# Minibinder mutations against a thioredoxin family protein

The target is a thioredoxin family protein from Bacillota.

Target sequence: MEKQVTLITIVDEQNQKSIELRDLLLDLAELGEKIECKVYARGENSEVEQAIQADKYPIVALLNEKGQYSGVKFHGVPGGHELNSFILALYNLGGQGQAITSEQLEVIKTLDKPTNIKICVSLSCHLCPDVVVSAQRIAIENEYVEAEMIDLANFKAIKDEYKIMSVPAIIINDEKVYFGAKKLDEILSLLKD

Starting binder: MEEKIKEALKRMKKLWDILKEEDPEFAEDMEKDFDRVIKTILKYLKKLFGDEVNDEYLDFIKQ

Backbone model:
């Protein structure tokens, strides 16, 4: 691991999934000196809650080596197939990451407006991790971009509001909804729309 | 290091097994996918934390 990564989790004690998430993150943080997990109780630190834009639980947000919110966030315990999404988020933020072309990086760097990407998943969905990883790579490479994995099993209100009938689903800026697996370049095209 | 790797893998296996119990309609497909998911995890844990993470942990977690 070449770069410091900090995991911020805010625990809602009435939410068992927050507790399960905390325990996973603490176990992962024990694996290296450049990975740290900071645990807060809900309401304990309003500055931290604001910095990671904490608005729903469970939650983990990743800070980069400068201690800044990377835009990488997970809402749910990243079990099942999403185990891969979480490990790859660490890999992509903690160093050079997966191969990415200079052309792709150039397009990512042109994004100059605040952008929120919600990736709605099911933990049993084998097509979901690639979309989560790709969207979160955009957030890692661009400070204007936030990319949140949403485990729909925990968030019926989001499923109902956006009428999510299949996963993966991408919600851009809480407005536009797209269904189906998408590669990095396809996600970038949607953001330029 | 070895014990910490085993503890992390045990937690991931627990999360996998809980999902199988909660969603029995997909349990067979989840069983087939476990090897692929764990192999990917071990690959990137090795890249992150070094060669002490190796494929032998796949055998450990499958027992």
């Amino acid at each position: 691991m070449e770069k410091q990564v900090t995991l911020i989790t805010i625990v809602d004690e009435q939410n068992q999934k927050s507790i399960e998430l905390r325990d996973l993150l603490l176990d992962l943080a024990e694996l290296g000196e450049k990975i740290e997990c900071k645990v807060y109780a809900r309401g304990e630190n309003s500055e931290v809650e604001q910095a990671i834009q904490a608005d729903k639980y469970p939650i983990v947000a990743l800070l980069n080596e400068k201690g800044q919110y990377s835009g990488v966030k997970f809402h749910g315990v990243p079990g099942g197939h999403e185990l891969n999404s979480f490990i790859l988020a660490l890999y992509n933020l903690g160093g050079q990451g997966q191969a990415i072309t200079s052309e792709q990086l150039e397009v990512i760097k042109t994004l100059d407006k605040p952008t929120n990407i919600k990736i709605c998943v099911s933990l049993s969905c084998h097509l979901c991790p690639d979309v989560v990883v790709s969207a979160q790579r955009i957030a890692i490479e661009n400070e204007y971009v936030e990319a949140e994995m949403i485990d729909l099993a925990n968030f019926k209100a989001i499923k109902d509001e956006y009428k999510i009938m299949s996963v993966p689903a991408i919600i851009i800026n809480d407005e536009k909804v797209y269904f189906g697996a998408k590669k990095l370049d396809e996600i970038l095209s949607l953001l330029k729309d | 290091m070895e014990e910490k790797i085993k503890e992390a893998l045990k937690r991931m296996k627990k999360l996998w097994d809980i999902l199988k119990e909660e969603d029995p309609e997909f349990a067979e497909d989840m069983e087939k996918d476990f090897d692929r998911v764990i192999k990917t995890i071990l690959k990137y844990l090795k890249k992150l934390f070094g060669d002490e993470v190796n494929d032998e942990y796949l055998d450990f977690i499958k027992q």

All structures and outcomes here are computed, so the rankings reflect predicted interfaces rather than measured affinities.

## The hydrophobic face of the two helices

Step 1. How does T40L+Y44M+L48I, on binder helix 2, compare with the starting design?

Prediction: It ranks far worse, so the start remains the template, the best design so far. In the template, T40 rests on target N84, Y44 on target L88 and Y91, and L48 on target M1, L90 and Y91. The variant cannot be placed reliably on the target. Losing the aromatic ring may loosen this patch, but no single mutation can be blamed.

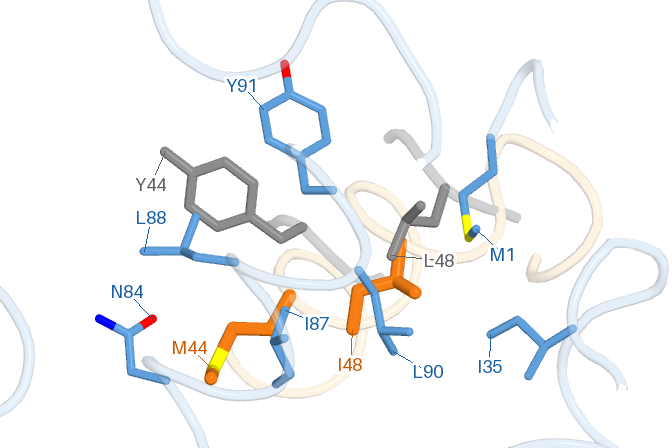
L48I and Y44M, with old side chains gray, new ones orange, and target residues including M1, L88, L90 and Y91 blue. Here and below, any dashes link polar atoms that lie close in one sampled model; the text counts only contacts that most of the models share.

Step 2. What does A8G do in helix 1?

Prediction: This mutation scores far below the template. The methyl group of A8 sits against target L31, and without it no dependable complex emerges. Glycine probably costs both that packing and some helix stability.

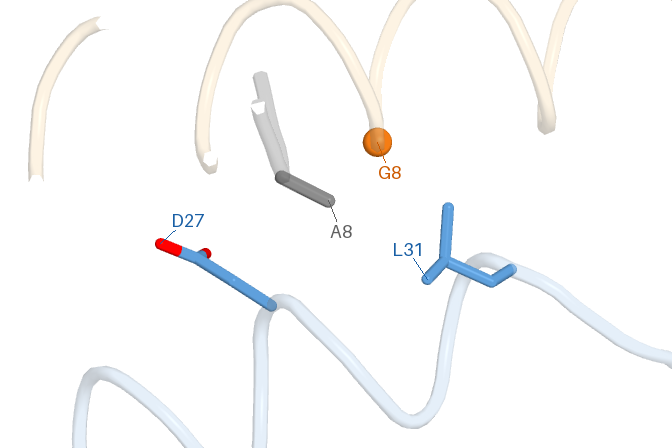
A8G beside target D27 and L31.

Step 3. Where does L15R+F26L+L45V rank?

Prediction: It ranks far lower, with no trustworthy binding geometry. Binder L15 normally nestles against target L24 and V77, while F26 only grazes target S124, and L45 target L31 and I87. Arginine's charge in a greasy site is a plausible cause, though it is not tested alone.

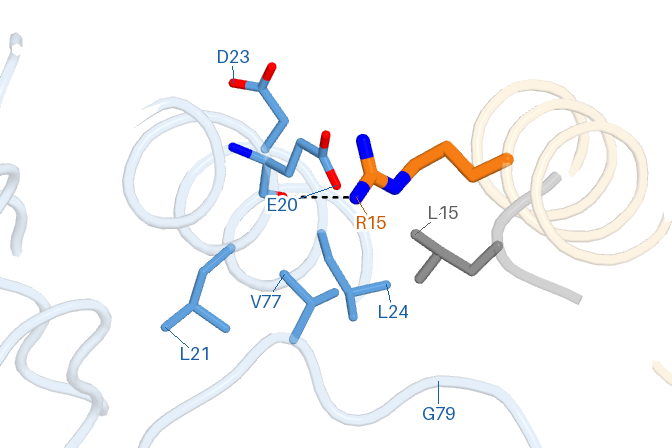
L15R among target residues including E20, L24 and V77.

Step 4. How does M12I+V37L+L48M fare?

Prediction: The trio is far inferior by the score. In the template, M12 meets target L83, V37 lies loosely near target G80, H81, L83 and N84, and L48 covers target M1, L90 and Y91. The variant's placement is uncertain. All three replacements are hydrophobic, which suggests that shape matters as well as greasiness.

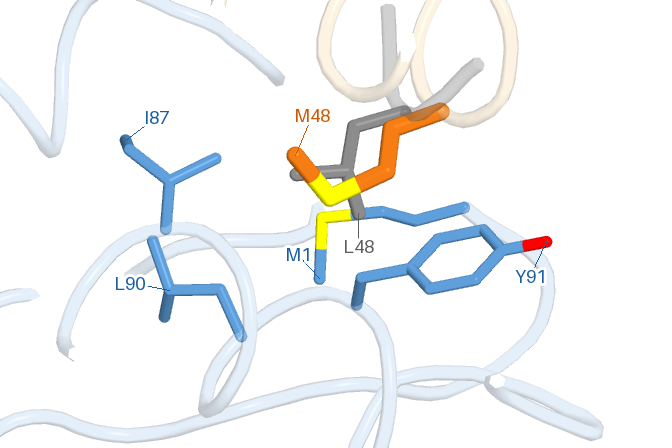
L48M with target M1, I87, L90 and Y91.

## The polar edges

Step 5. What follows from L19E+F26Y+M30H, around the turn between the helices?

Prediction: The variant ranks better and becomes the template. Where L19 touched target L123, E19 also reaches target S124 and hydrogen-bonds to its backbone. Y26 brushes S124 as F26 did, H30 gives up methionine's contact there, and binder W16 gains target H81. A carboxylate suits exposed loop backbone, so E19 may help, but the gain belongs to the group.

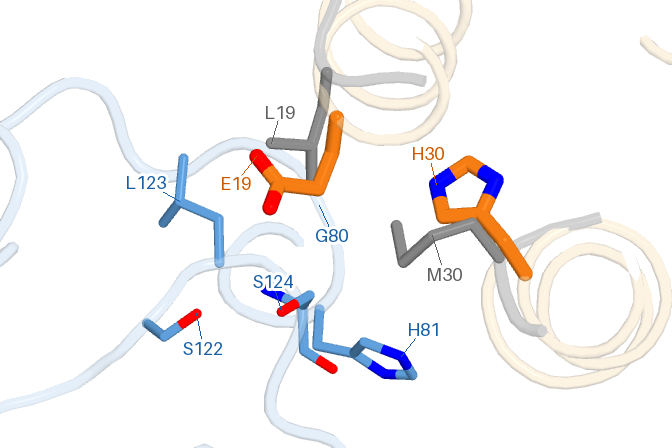
L19E and M30H near target H81, L123 and S124.

Step 6. What is the effect of E7K+I38M?

Prediction: The pair is predicted to boost binding, and both mutations carry forward. On helix 1, E7 hardly reached the like-charged target D27, whereas K7 lies against it and forms a salt bridge. On helix 2, M38 skims target L83, where I38 had no stable contact. Binder I18 also gains target G80 and L123. Charge matching is a likely contributor, though it is not isolated.

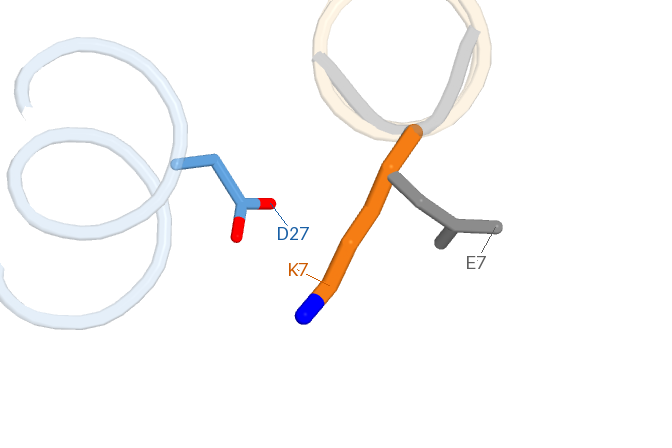
E7K next to target D27.

Step 7. Does Y26M change the ranking?

Prediction: It scores about level, and the template keeps Y26. The ring, early in helix 2, now leans on target S124, which methionine scarcely reaches. Binder E19 gains contacts with target H81, L123 and S124, while binder D23 and E25 lose hydrogen bonds to target S122. These shifts may cancel.

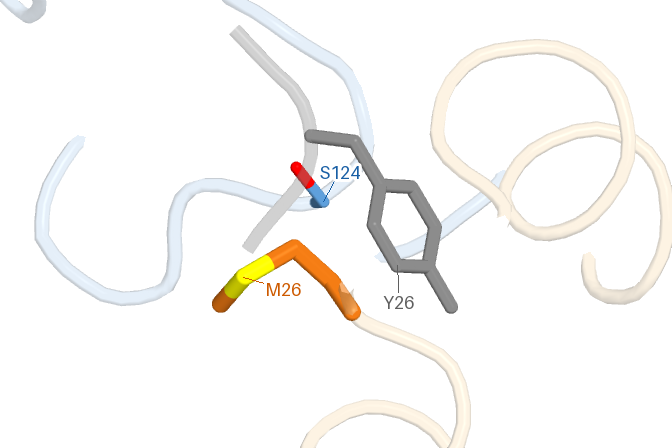
Y26M by target S124, with the old binder laid onto the new pose.

## The end of helix 2 and the middle of helix 1

Step 8. How does D33K+L48E+F49D compare?

Prediction: It ranks far worse and yields no reliable docked structure. In the template, D33 touches target H81, L48 lies on target M1, L90 and Y91, and F49 fits against target M1, L31, G32 and I35. Burying two carboxylates on this largely nonpolar surface would probably be costly, and D33K may contribute too.

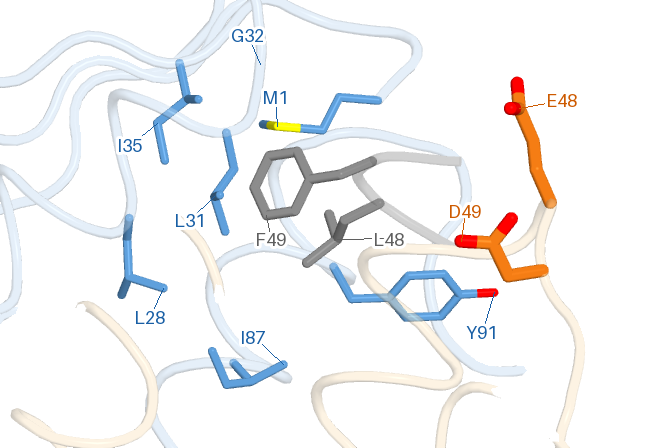
F49D and L48E near target M1, L31, I35 and Y91, with the variant laid onto the earlier design's pose.

Step 9. What happens with L15F+P24V?

Prediction: The variant scores below the template. F15 keeps leucine's contacts with target L24, V77 and G80 and adds target E20. At the start of helix 2, V24 loses proline's contact with target A153, and nearby hydrogen bonds to target S122 disappear. Those bonds also vanish in step 7 without penalty, so the ring's bulk or the missing proline may matter more.

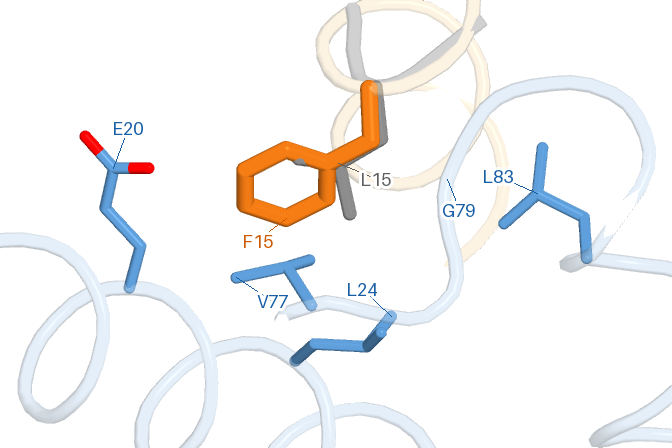
L15F with target E20, L24, V77, G79 and L83.

Step 10. Where does K7E+L15H land?

Prediction: It ranks far lower. Returning to E7 removes the salt bridge to target D27. H15 still touches target V77, but loses target L24 and the backbone hydrogen bond with target G80. Both charge repulsion and a polar ring in a hydrophobic site could be responsible.

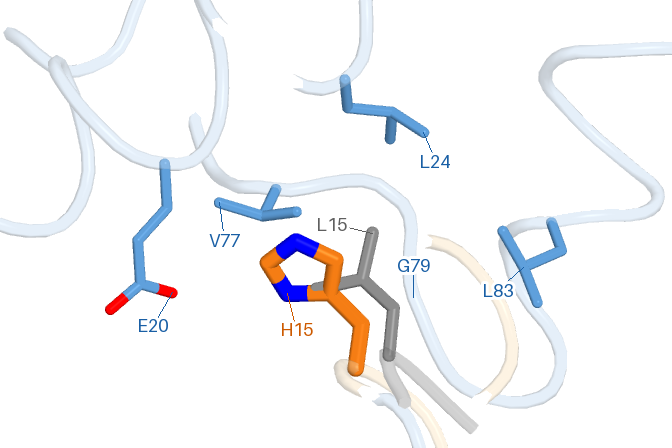
L15H amid target residues including L24, V77 and L83.

Step 11. What does F49D do alone?

Prediction: It is predicted to diminish binding greatly. The phenyl ring spans target M1, L31, G32 and I35, whereas aspartate makes only glancing contact with L31 and G32. A short, charged side chain apparently cannot fill this hydrophobic site. This mutation could by itself account for much of step 8.

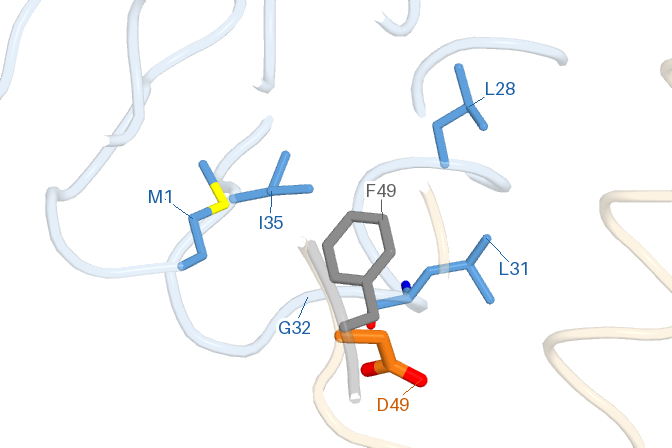
F49D facing target M1, L28, L31, G32 and I35.

Step 12. How does E25K+Y44Q+F49G fare?

Prediction: By the score it is far inferior, and its position on the target is unresolved. The template's E25 forms a salt bridge with target K159, which lysine would be expected to repel. The other mutations strip the Y44 ring from target L88 and Y91 and the F49 ring from its site. Step 11 makes the loss of F49 a suspect, without clearing the others.

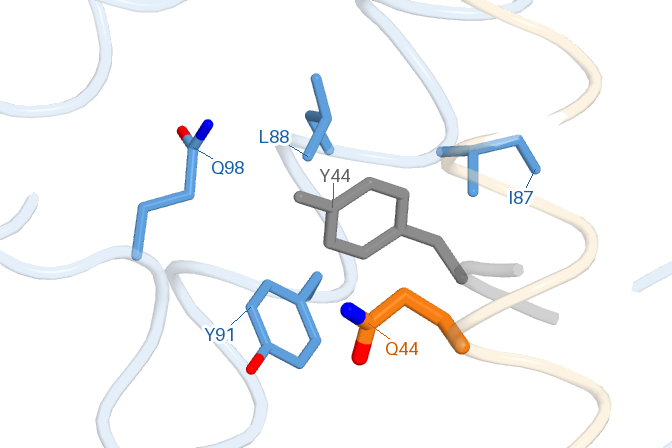
Y44Q near target I87, L88, Y91 and Q98, with the variant laid onto the earlier design's pose.

## The target's acidic helix and S124 loop

Step 13. What comes of the charge reversal R11D in helix 1?

Prediction: The ranking is about the same, and R11 stays. Arginine forms a salt bridge with target D27 and a hydrogen bond to the backbone of target D23. Aspartate loses both and sits near those two acids, though it still touches target D23 and L24. Binder M12 gains target L24 and I87, but the contacts do not clearly explain this tolerance.

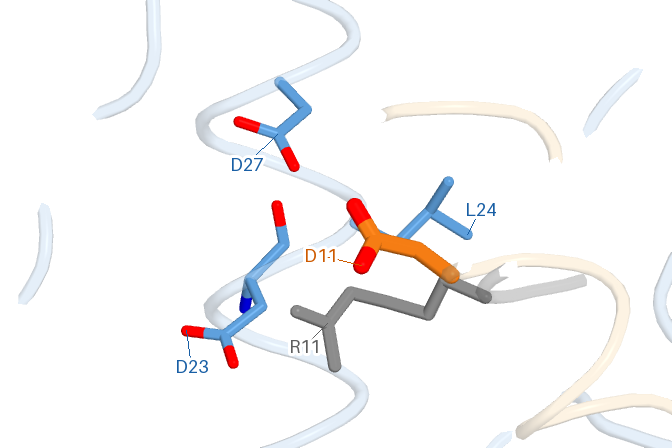
R11D beside target D23, L24 and D27.

Step 14. How does H30M, restoring the starting residue in helix 2, compare?

Prediction: It ranks higher and becomes the template. H30 by now hydrogen-bonds to target H81 and touches target S124, and methionine keeps only the latter contact. However, binder W16 gains target L83, and E19 regains target L123 and the S124 backbone. A flexible, nonpolar side chain may let its neighbours settle better, which suggests that step 5 owed its gain to the other mutations.

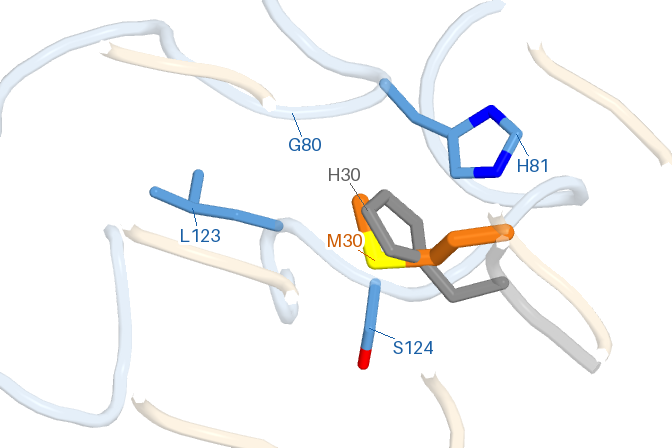
H30M with target G80, H81, L123 and S124.

Step 15. What is the effect of A8Y+W16Q+L48I?

Prediction: The combination ranks worse. Y8 spreads over target L24, D27, L28 and L31, well beyond alanine's reach. Q16 keeps target L83 but trades tryptophan's packing on target G80 and H81 for a hydrogen bond to the G80 backbone. I48 retains leucine's contacts. Binder L15 loses target V77 and E19 loses target S124, so the helix 1 mutations may be shifting that helix.

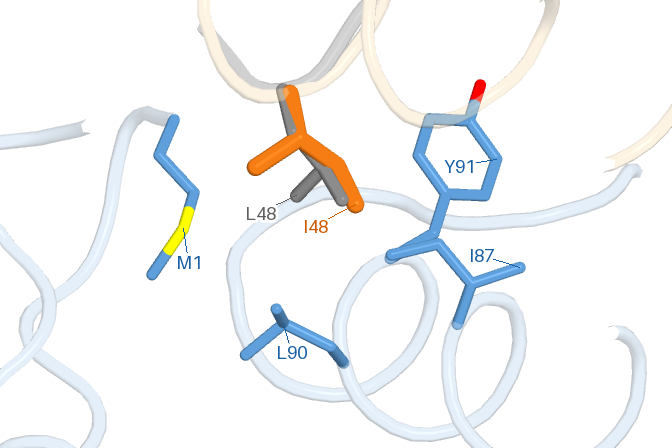
L48I beside target M1, I87, L90 and Y91.

Step 16. Does K7R change the ranking?

Prediction: It roughly ties with the template, which keeps K7. Arginine still lies against target D27, but its salt bridge goes to target E30. Either positive side chain seems to suit this acidic stretch.

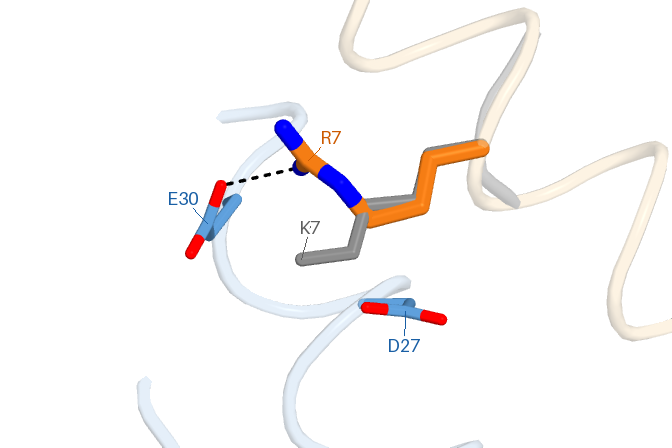
K7R near target D27 and E30.

## What this target wants

The best design overall is the template from step 14. It carries E7K+L19E+F26Y+I38M, ranks far better than the start and has a confidently predicted interface.

Final binder: MEEKIKKALKRMKKLWDIEKEEDPEYAEDMEKDFDRVMKTILKYLKKLFGDEVNDEYLDFIKQ

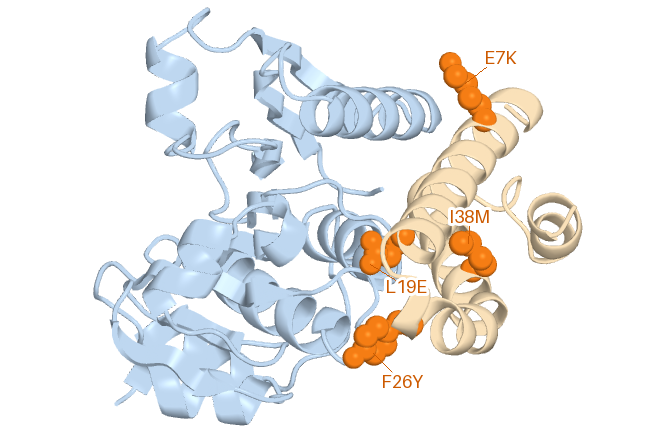
The whole final complex, with the target pale blue, the binder pale orange and side chains that differ from the start as orange spheres.

The predictions favor a well-fitted hydrophobic face. The clearest evidence is for binder F49, a large nonpolar ring against target M1, L31 and I35, and for alanine over glycine at binder position 8. Grouped mutations also support keeping L15 on target L24 and V77, M12 and W16 near target L83, and Y44 and L48 around target Y91.

At the edges, they favor lysine or arginine at binder position 7, facing target D27 and E30, and methionine over histidine at position 30. Binder E19 appears to suit the target's S124 backbone, though it is never tested alone. Binder positions 11 and 26 tolerate the single changes tried.

The rankings argue against charged or polar residues at binder positions 15 and 49, and probably at 44 and 48. They also caution that several conservative hydrophobic swaps together can be costly, and that a variant with a larger side chain touching more of the target can still rank lower.